Designing a minibinder for a cyanobacterial ferredoxin

The target is a ferredoxin from Cyanobacteriota, a member of a family of iron-sulfur electron carriers. The site lies toward its C-terminus and is made of short helical stretches, loops and part of a strand.

Target sequence: MPPSPDDLRSVADPRPTTLATESTHWVHVCQGKSCRKLGAAQVLAAFQAQPHCPVPIVPGSCLGQCGNGPMVVVLPEKTWYCRVSPAEVPAIVDRHLHQGQPIPAMLYPKFHPPCPH

The starting binder, a helical protein of 84 residues: SPSREELRRALEAIERAFREARRRRDREAMRYAIRHLVVRMIFISERKYREAGRIYARALRSESVDEIERLFRRAARIFREALQ

The predicted pose of the binder on its target:
């Protein structure tokens, strides 16, 4: 059975590569007044200090959730992280942005409720 | 990636924050300390990260200060062993 032309061009690793996922994403780091009082400027600086961050880091305005800030949202997928500290930023970059694997411990439970049984 | 020394200092800071949270019986702050152990294990060992993640999930379901403390001590032991 000859493979189709698409099969020949798509000798792809069945596991997704991090490049495809990372090239279509960007990160919103809330810089609204409430998030800045909780340390969002330092969170933004921590993102900017990461070498080889694979997606744009976009500072932005209040998202309406700043009481649980600092808020970080990975877009377009809408993965919301809450109460982010600068020390947690390398984990977001390495695990989520490079490898495509969200960090469940950091998820904002209002928008990412635990899976029911 | 943080150095081993940075990770050791992080563990010490997290343990101090946990003791303060424990003294106040602040279950949310106690659970948050466990979260910080888990996230930093990403840089140490995938197996230990997953093990610590299960501990954190259990802590999220617990309202017992004593149980959350036992869970923290277990996660901290995993972290310390991973640094050796």
């Amino acid at each position: 059975m000859p493979p189709s032309p698409d099969d020949l061009r798509s000798v792809a690793d069945p596991r997704p590569t991090t490049l495809a996922t990372e090239s279509t994403h960007w990160v919103h780091v809330c810089q609204g007044k409430s998030c800045r009082k909780l340390g969002a400027a330092q969170v933004l600086a921590a993102f900017q200090a990461q070498p080889h961050c694979p997606v744009p880091i976009v500072p932005g305005s209040c998202l309406g959730q700043c009481g649980n800030g600092p808020m970080v949202v990975v877009l377009p997928e809408k993965t919301w992280y809450c109460r982010v500290s600068p020390a947690e930023v390398p984990a977001i970059v390495d695990r989520h942005l490079h490898q495509g694997q969200p960090i469940p411990a950091m998820l904002y439970p209002k928008f990412h409720p635990p899976c029911p049984h | 990636s943080p150095s081993r020394e940075e990770l050791r200092r992080a563990l010490e800071a997290i343990e101090r924050a946990f003791r303060e949270a424990r003294r106040r019986r602040d279950r949310e702050a106690m659970r948050y300390a466990i979260r910080h152990l888990v996230v930093r294990m990403i840089f140490i060992s995938e197996r230990k990260y997953r093990e610590a993640g299960r501990i954190y999930a259990r802590a999220l379901r617990s309202e017992s200060v004593d149980e959350i403390e036992r869970l923290f001590r277990r996660a901290a032991r995993i972290f310390r062993e991973a640094l050796q």

All structures and binding changes here are computed by a model that assesses predicted interfaces, and none is measured. The starting design has no reliably predicted position on the target. Each variant is built on the best design so far and compared with it.

1. Is the Y32R+I78L variant predicted to be a stronger or weaker binder than the starting design? Weaker. An aromatic ring in the binder's second helix gives way to a flexible, positive side chain, and an isoleucine in its fourth helix becomes the differently branched leucine. Neither design can be placed with confidence, so no contacts explain the decline.

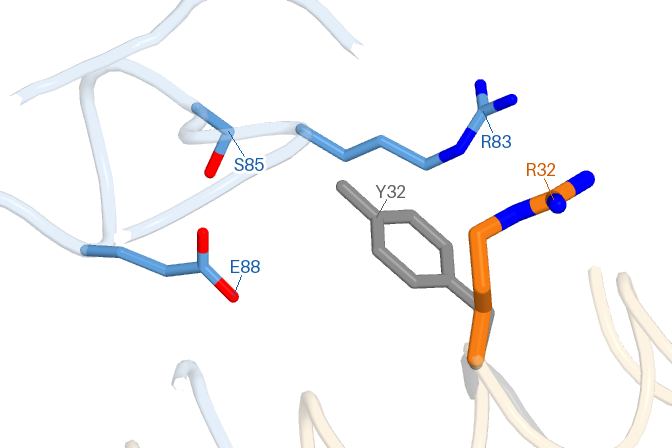
Y32R near target Arg83, Ser85 and Glu88, with the old side chain in gray, the new one in orange and the target's residues in blue. Here and below, any dashes link polar atoms that lie close in one sampled model; some don't hold up in repeat predictions, and the text doesn't count them.

2. Could you check whether Y32R+A75V gives the target a stronger predicted partner? No, a weaker one. Arg32 now comes with a bulkier hydrophobic residue in the fourth helix, and the placement remains uncertain. Suspicion falls on the repeated Y32R, though neither variant tests it alone.

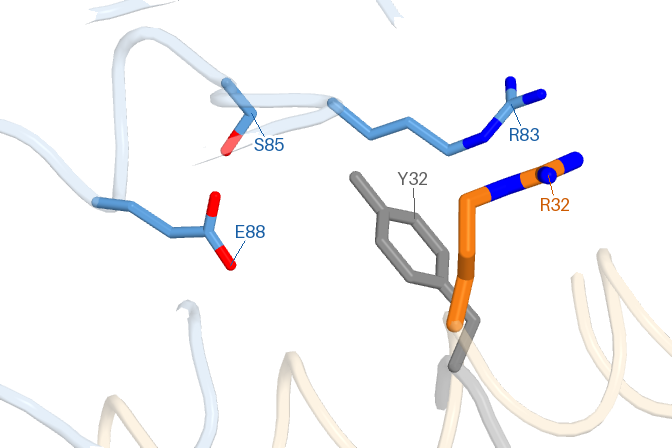
Y32R beside target Arg83, Ser85 and Glu88.

3. Does V39Y weaken modelled binding? Yes, it does. A compact side chain in the second helix becomes a large ring with a hydroxyl. Tyrosine may be too big here, but without a dependable complex that is only a guess.

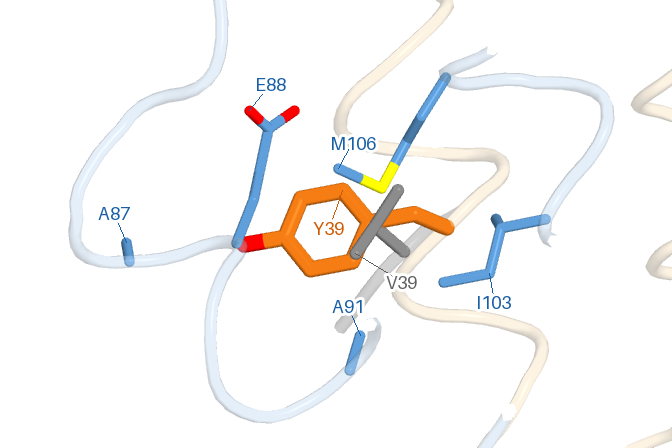
V39Y with target Ala87, Glu88, Ala91, Ile103 and Met106.

4. Is Y32V+Y49D expected to bind more strongly or more weakly than the start? More weakly. The binder gives up two aromatic rings, one in the second helix for a small hydrophobic group and one in the third for a short acid. That could cost packing surface, although the binding geometry is still unresolved.

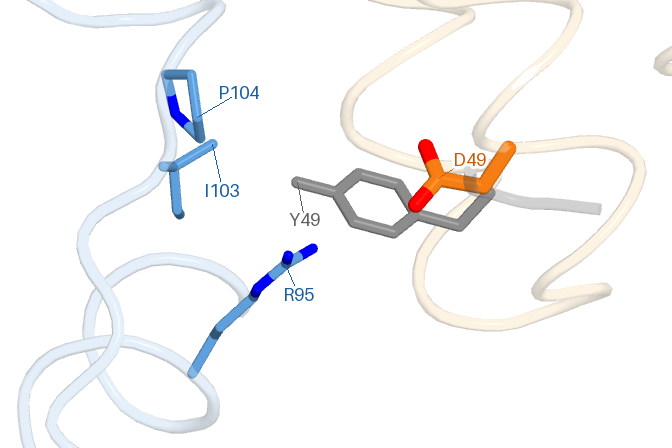
Y49D near target Arg95, Ile103 and Pro104.

5. Does Y32Q+H36R give the target a stronger partner in the model? No, a weaker one. Two rings a turn apart on the second helix become flexible polar side chains. There are again no trustworthy contacts to compare, and the start remains the best design so far.

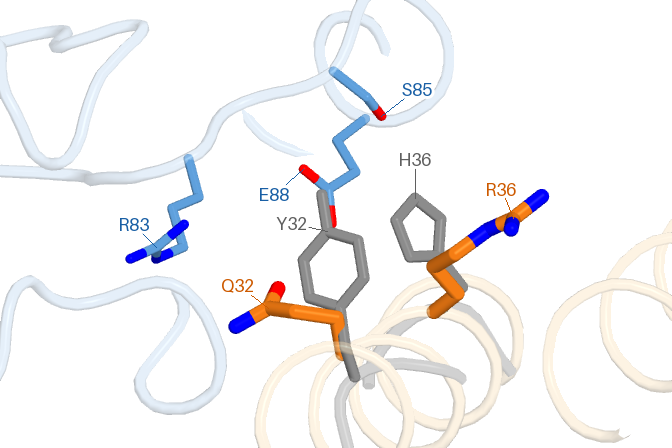
Y32Q+H36R with target Arg83, Ser85 and Glu88.

6. Does R40N+E46S weaken predicted binding? No, it strengthens it, and both substitutions are carried forward. Charged residues in the second and third helices become smaller and neutral, and the binder now takes a defined position with its second helix against the site. Neither Asn40 nor Ser46 makes a consistent contact with the target, so direct interactions do not explain the gain.

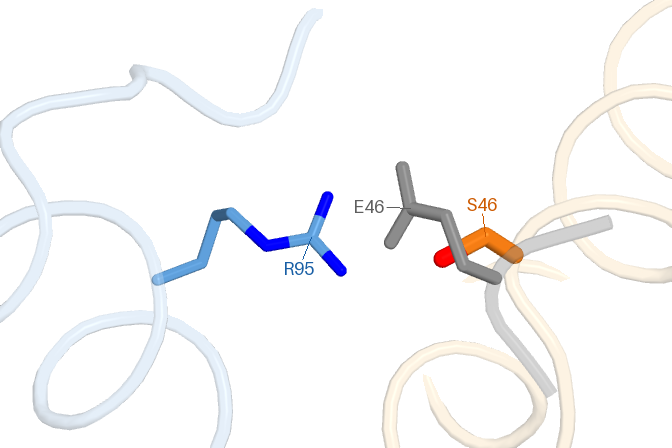
E46S beside target Arg95.

7. Is V39W+I42W computed to be a stronger or weaker binder than the best design so far? Far weaker. Binder Val39 rests against target Glu88 and Met106, and binder Ile42 against target Arg95 and Ile103. With two tryptophans, the binder no longer has a reliable placement. Crowding of a close-fitting surface is a likely reason and would agree with V39Y, but the two substitutions cannot be separated.

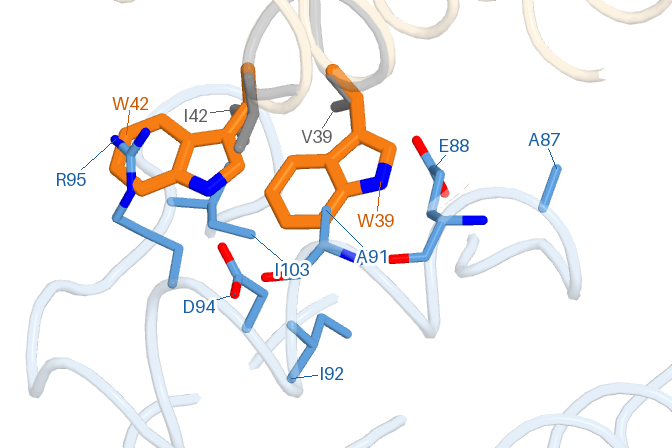
V39W+I42W laid onto the earlier design's pose, with target Ala87, Glu88, Ala91, Ile92, Asp94, Arg95 and Ile103.

8. Could you check whether V38M+F43Y makes a stronger modelled partner? No, a much weaker one. Binder Val38 only grazes target Ala105, whereas binder Phe43 lies against target Pro90, Ala91 and Asp94. The variant's position is uncertain. The added hydroxyl may be costly to bury, or the longer methionine may disturb how the second helix sits.

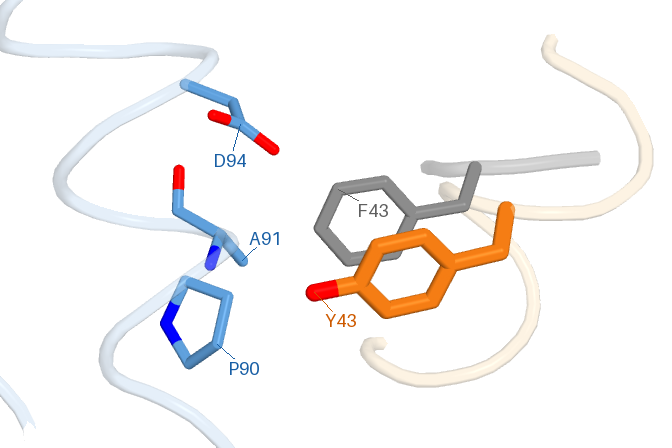
F43Y with target Pro90, Ala91 and Asp94.

9. Does N40R weaken binding? No, predicted binding looks about the same. Where binder Asn40 has no regular partner, the restored arginine brushes target Ala87. Elsewhere, binder Arg35 gains packing against target Ala105, while binder His36 loses its hydrogen bond to target Ser85. These changes may roughly cancel, and Asn40 stays.

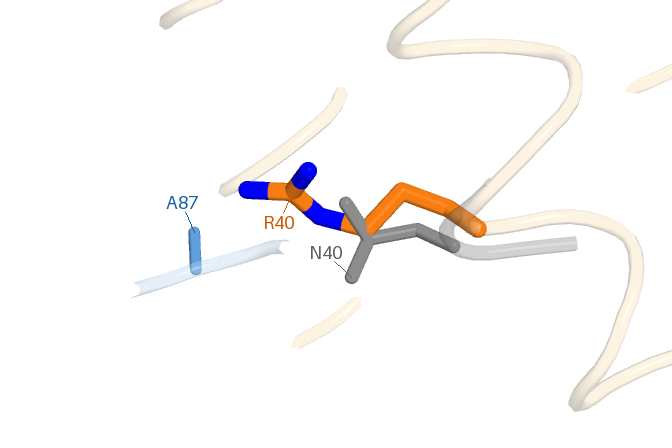
N40R beside target Ala87.

10. Is H36Y+Y56M predicted to be a stronger or weaker binder? Far weaker. Binder His36 hydrogen-bonds to target Ser85 and leans on target Glu88, while Tyr56, in the binder's third helix, covers target Ala105. After the substitutions, no dependable complex emerges. Tyrosine may be too long to reproduce the histidine's hydrogen bond, and methionine lacks a flat ring for packing, so either could be responsible.

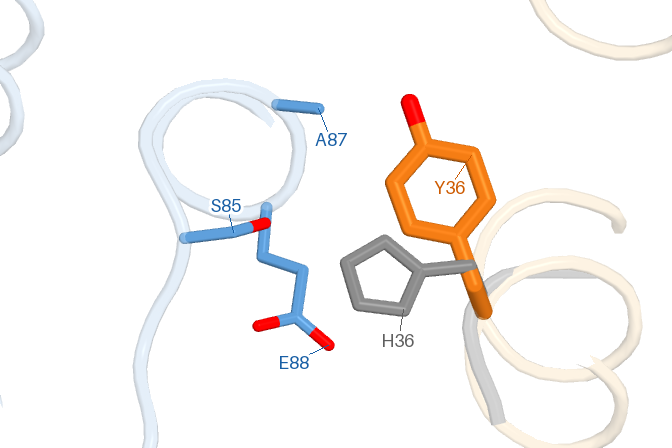
H36Y laid onto the earlier design's pose, with target Ser85, Ala87 and Glu88.

11. Does S46E give the target a stronger partner than the best design so far? Yes, a stronger one by prediction, and it is kept. Binder Ser46 makes no lasting contact, but the longer, negative glutamate forms a salt bridge with target Arg95, which probably accounts for the gain. This restores the starting residue and leaves R40N as the only change. A substitution that arrives in a favorable pair is therefore still worth testing separately.

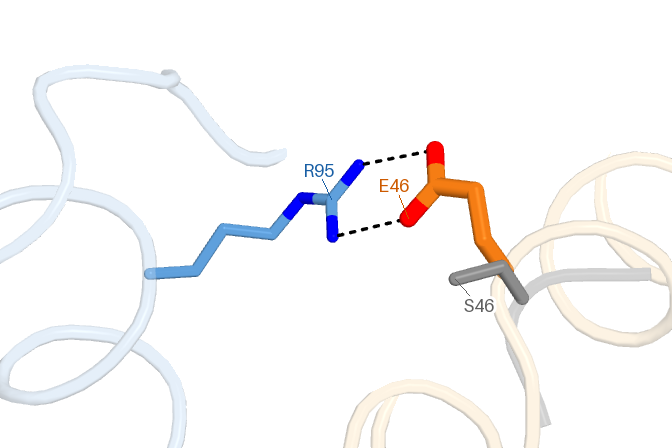
S46E beside target Arg95.

12. Does F43L weaken computed binding? Yes, greatly. Binder Phe43 spans target Pro90, Ala91 and Asp94, and with leucine the binder loses its defined position. Since leucine is also hydrophobic, this single substitution suggests that the size and flat face of the ring matter, as they often do against proline. The earlier variant containing F43Y hints that a ring alone may not be enough.

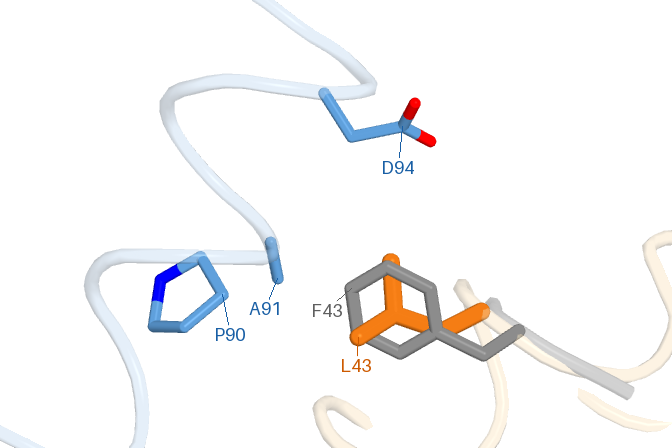
F43L with target Pro90, Ala91 and Asp94.

13. Is N40R+A75V expected to be a stronger or weaker binder? Neither, it is about on par with the best design so far and is not adopted. Binder Arg40 again skims target Ala87, and binder His36 again loses its bond to target Ser85. Binder position 75 has no consistent target contact with either residue. This variant differs from the start only by A75V, so Asn40 seems unnecessary for a defined complex, and the earlier gain from R40N+E46S remains unexplained.

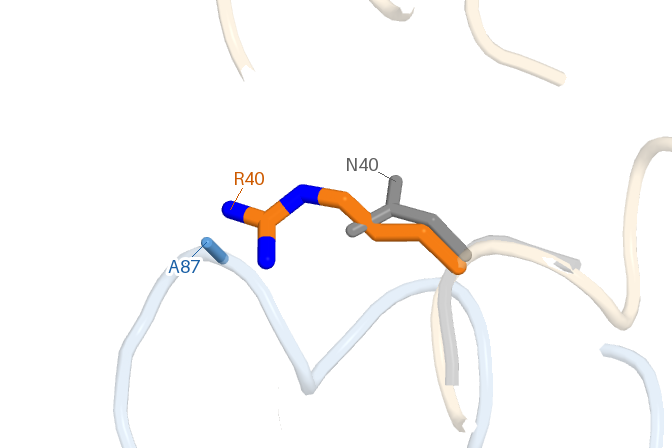
N40R near target Ala87.

14. Could you check whether A29K+Y32R gives the target a stronger predicted partner? No, a far weaker one. Ala29, in the binder's second helix, has no stable target contact, but binder Tyr32 hydrogen-bonds to the backbone of target Arg83. The variant cannot be placed reliably. Losing that bond and bringing a positive charge near the target's arginine are plausible causes, though the lysine could also contribute.

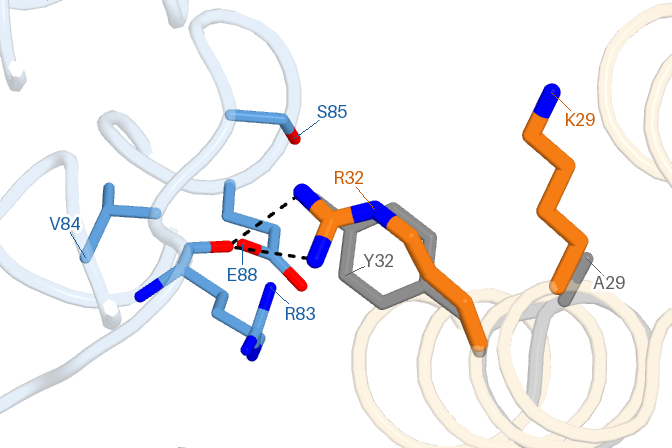
A29K+Y32R with target Arg83, Val84, Ser85 and Glu88.

15. Does A29K+R47E weaken modelled binding? No, it strengthens it greatly, and both substitutions are carried forward. The second helix gains a positive charge, and a charge in the third turns from positive to negative. Neither position holds a target contact before or after, so contacts do not explain the result. An effect on the binder's fold or charge distribution is possible, and neither substitution can take sole credit. Since Lys29 is tolerated here, Y32R looks the likelier problem in the previous variant.

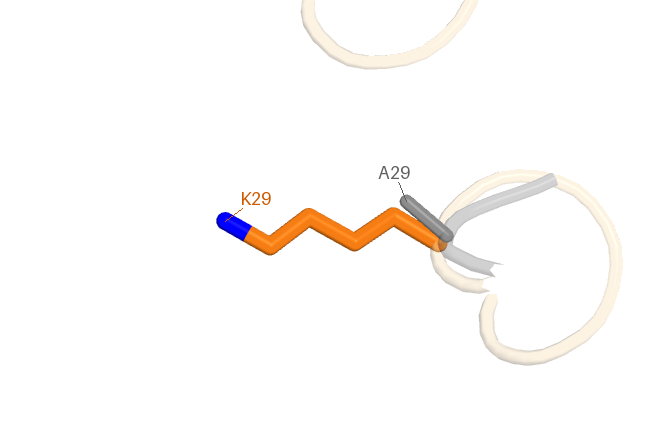
A29K on the binder, with no target residue close enough to be drawn.

16. Is H36Q+D66E computed to be a stronger or weaker binder? Far weaker. Binder Gln36 still lies against target Glu88, as the histidine does, but it hydrogen-bonds to that glutamate instead of target Ser85. Position 66, in the binder's fourth helix, stays acidic and makes no consistent target contact. The Ser85 bond alone is an unlikely explanation, because both N40R variants lose it with little net effect. The histidine ring's fit may matter more, although D66E cannot be ruled out.

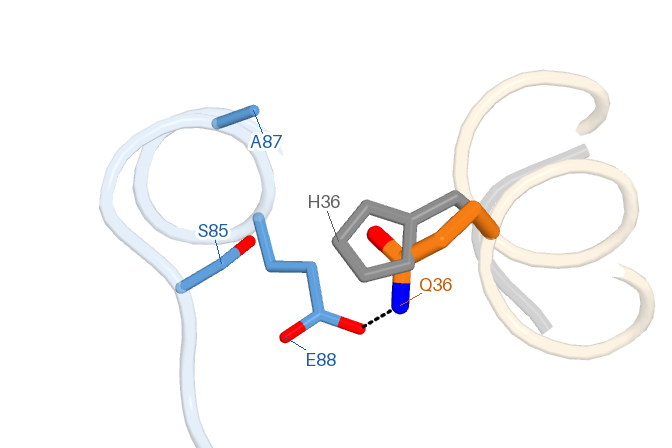
H36Q with target Ser85, Ala87 and Glu88.

17. Does V39S+Y49E give the target a stronger partner in the model? No, a much weaker one, with no secure placement. Binder Val39 fits against target Glu88 and Met106, and binder Tyr49 lies along target Arg95. Serine offers less nonpolar surface, and glutamate removes the ring. An acid could in principle pair with the arginine, but any such benefit appears to be outweighed by lost packing at one or both positions.

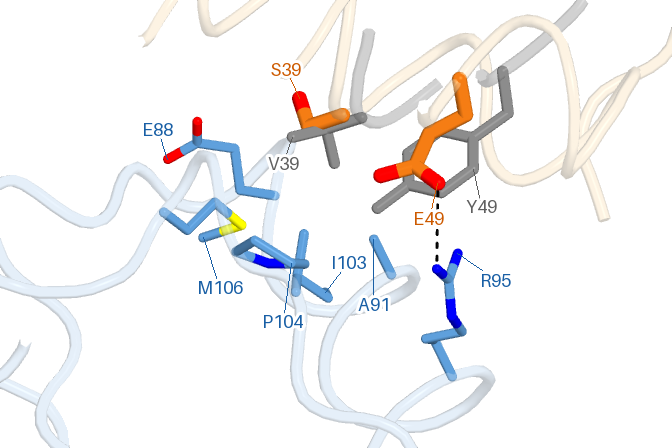
V39S+Y49E with target Glu88, Ala91, Arg95, Ile103, Pro104 and Met106.

The best design overall comes from variant 15 and differs from the start by A29K+R40N+R47E. It is predicted to bind far better than the start, and its interface is modelled with confidence.

Its sequence: SPSREELRRALEAIERAFREARRRRDREKMRYAIRHLVVNMIFISEEKYREAGRIYARALRSESVDEIERLFRRAARIFREALQ

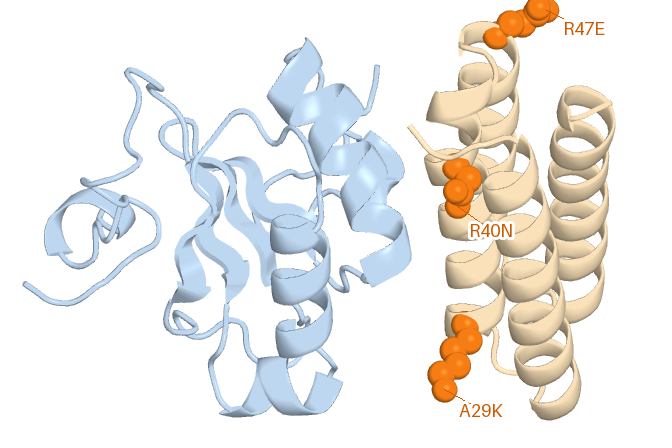
The whole final complex, with the target in pale blue, the binder in pale orange and the side chains that differ from the start as orange spheres.

The predictions favor a binder whose second helix carries most of the interface. At one end, binder Tyr32 lies against target Arg83 and hydrogen-bonds to its backbone. Binder Arg35, never varied, bonds to the backbone of target Cys82 and Arg83, forms a salt bridge with target Glu88 and rests on target Met106. Binder His36 supplies a small polar ring for target Ser85 and Glu88. Further along, the binder's modest aliphatic side chains appear to fit well, with Val39 against target Glu88 and Met106, and Ile42 against target Arg95 and Ile103. Binder Phe43 lays a plain aromatic ring over target Pro90, Ala91 and Asp94.

On the binder's third helix, the predictions favor an acid at position 46 and tyrosine at 49, both meeting target Arg95, and tyrosine at 56 against target Ala105. Single substitutions support binder Val39, Phe43 and Glu46 most directly, while the other tested preferences rest on pairs.

The changes to avoid in the binder, by these predictions, are bulky rings at 39 and 42, serine at 39, loss of the acid at 46, and replacement of the rings at 32, 36, 43, 49 and 56. All three retained substitutions lack consistent target contacts, so the predictions favor preserving the contact face while exploring charged and polar residues around it.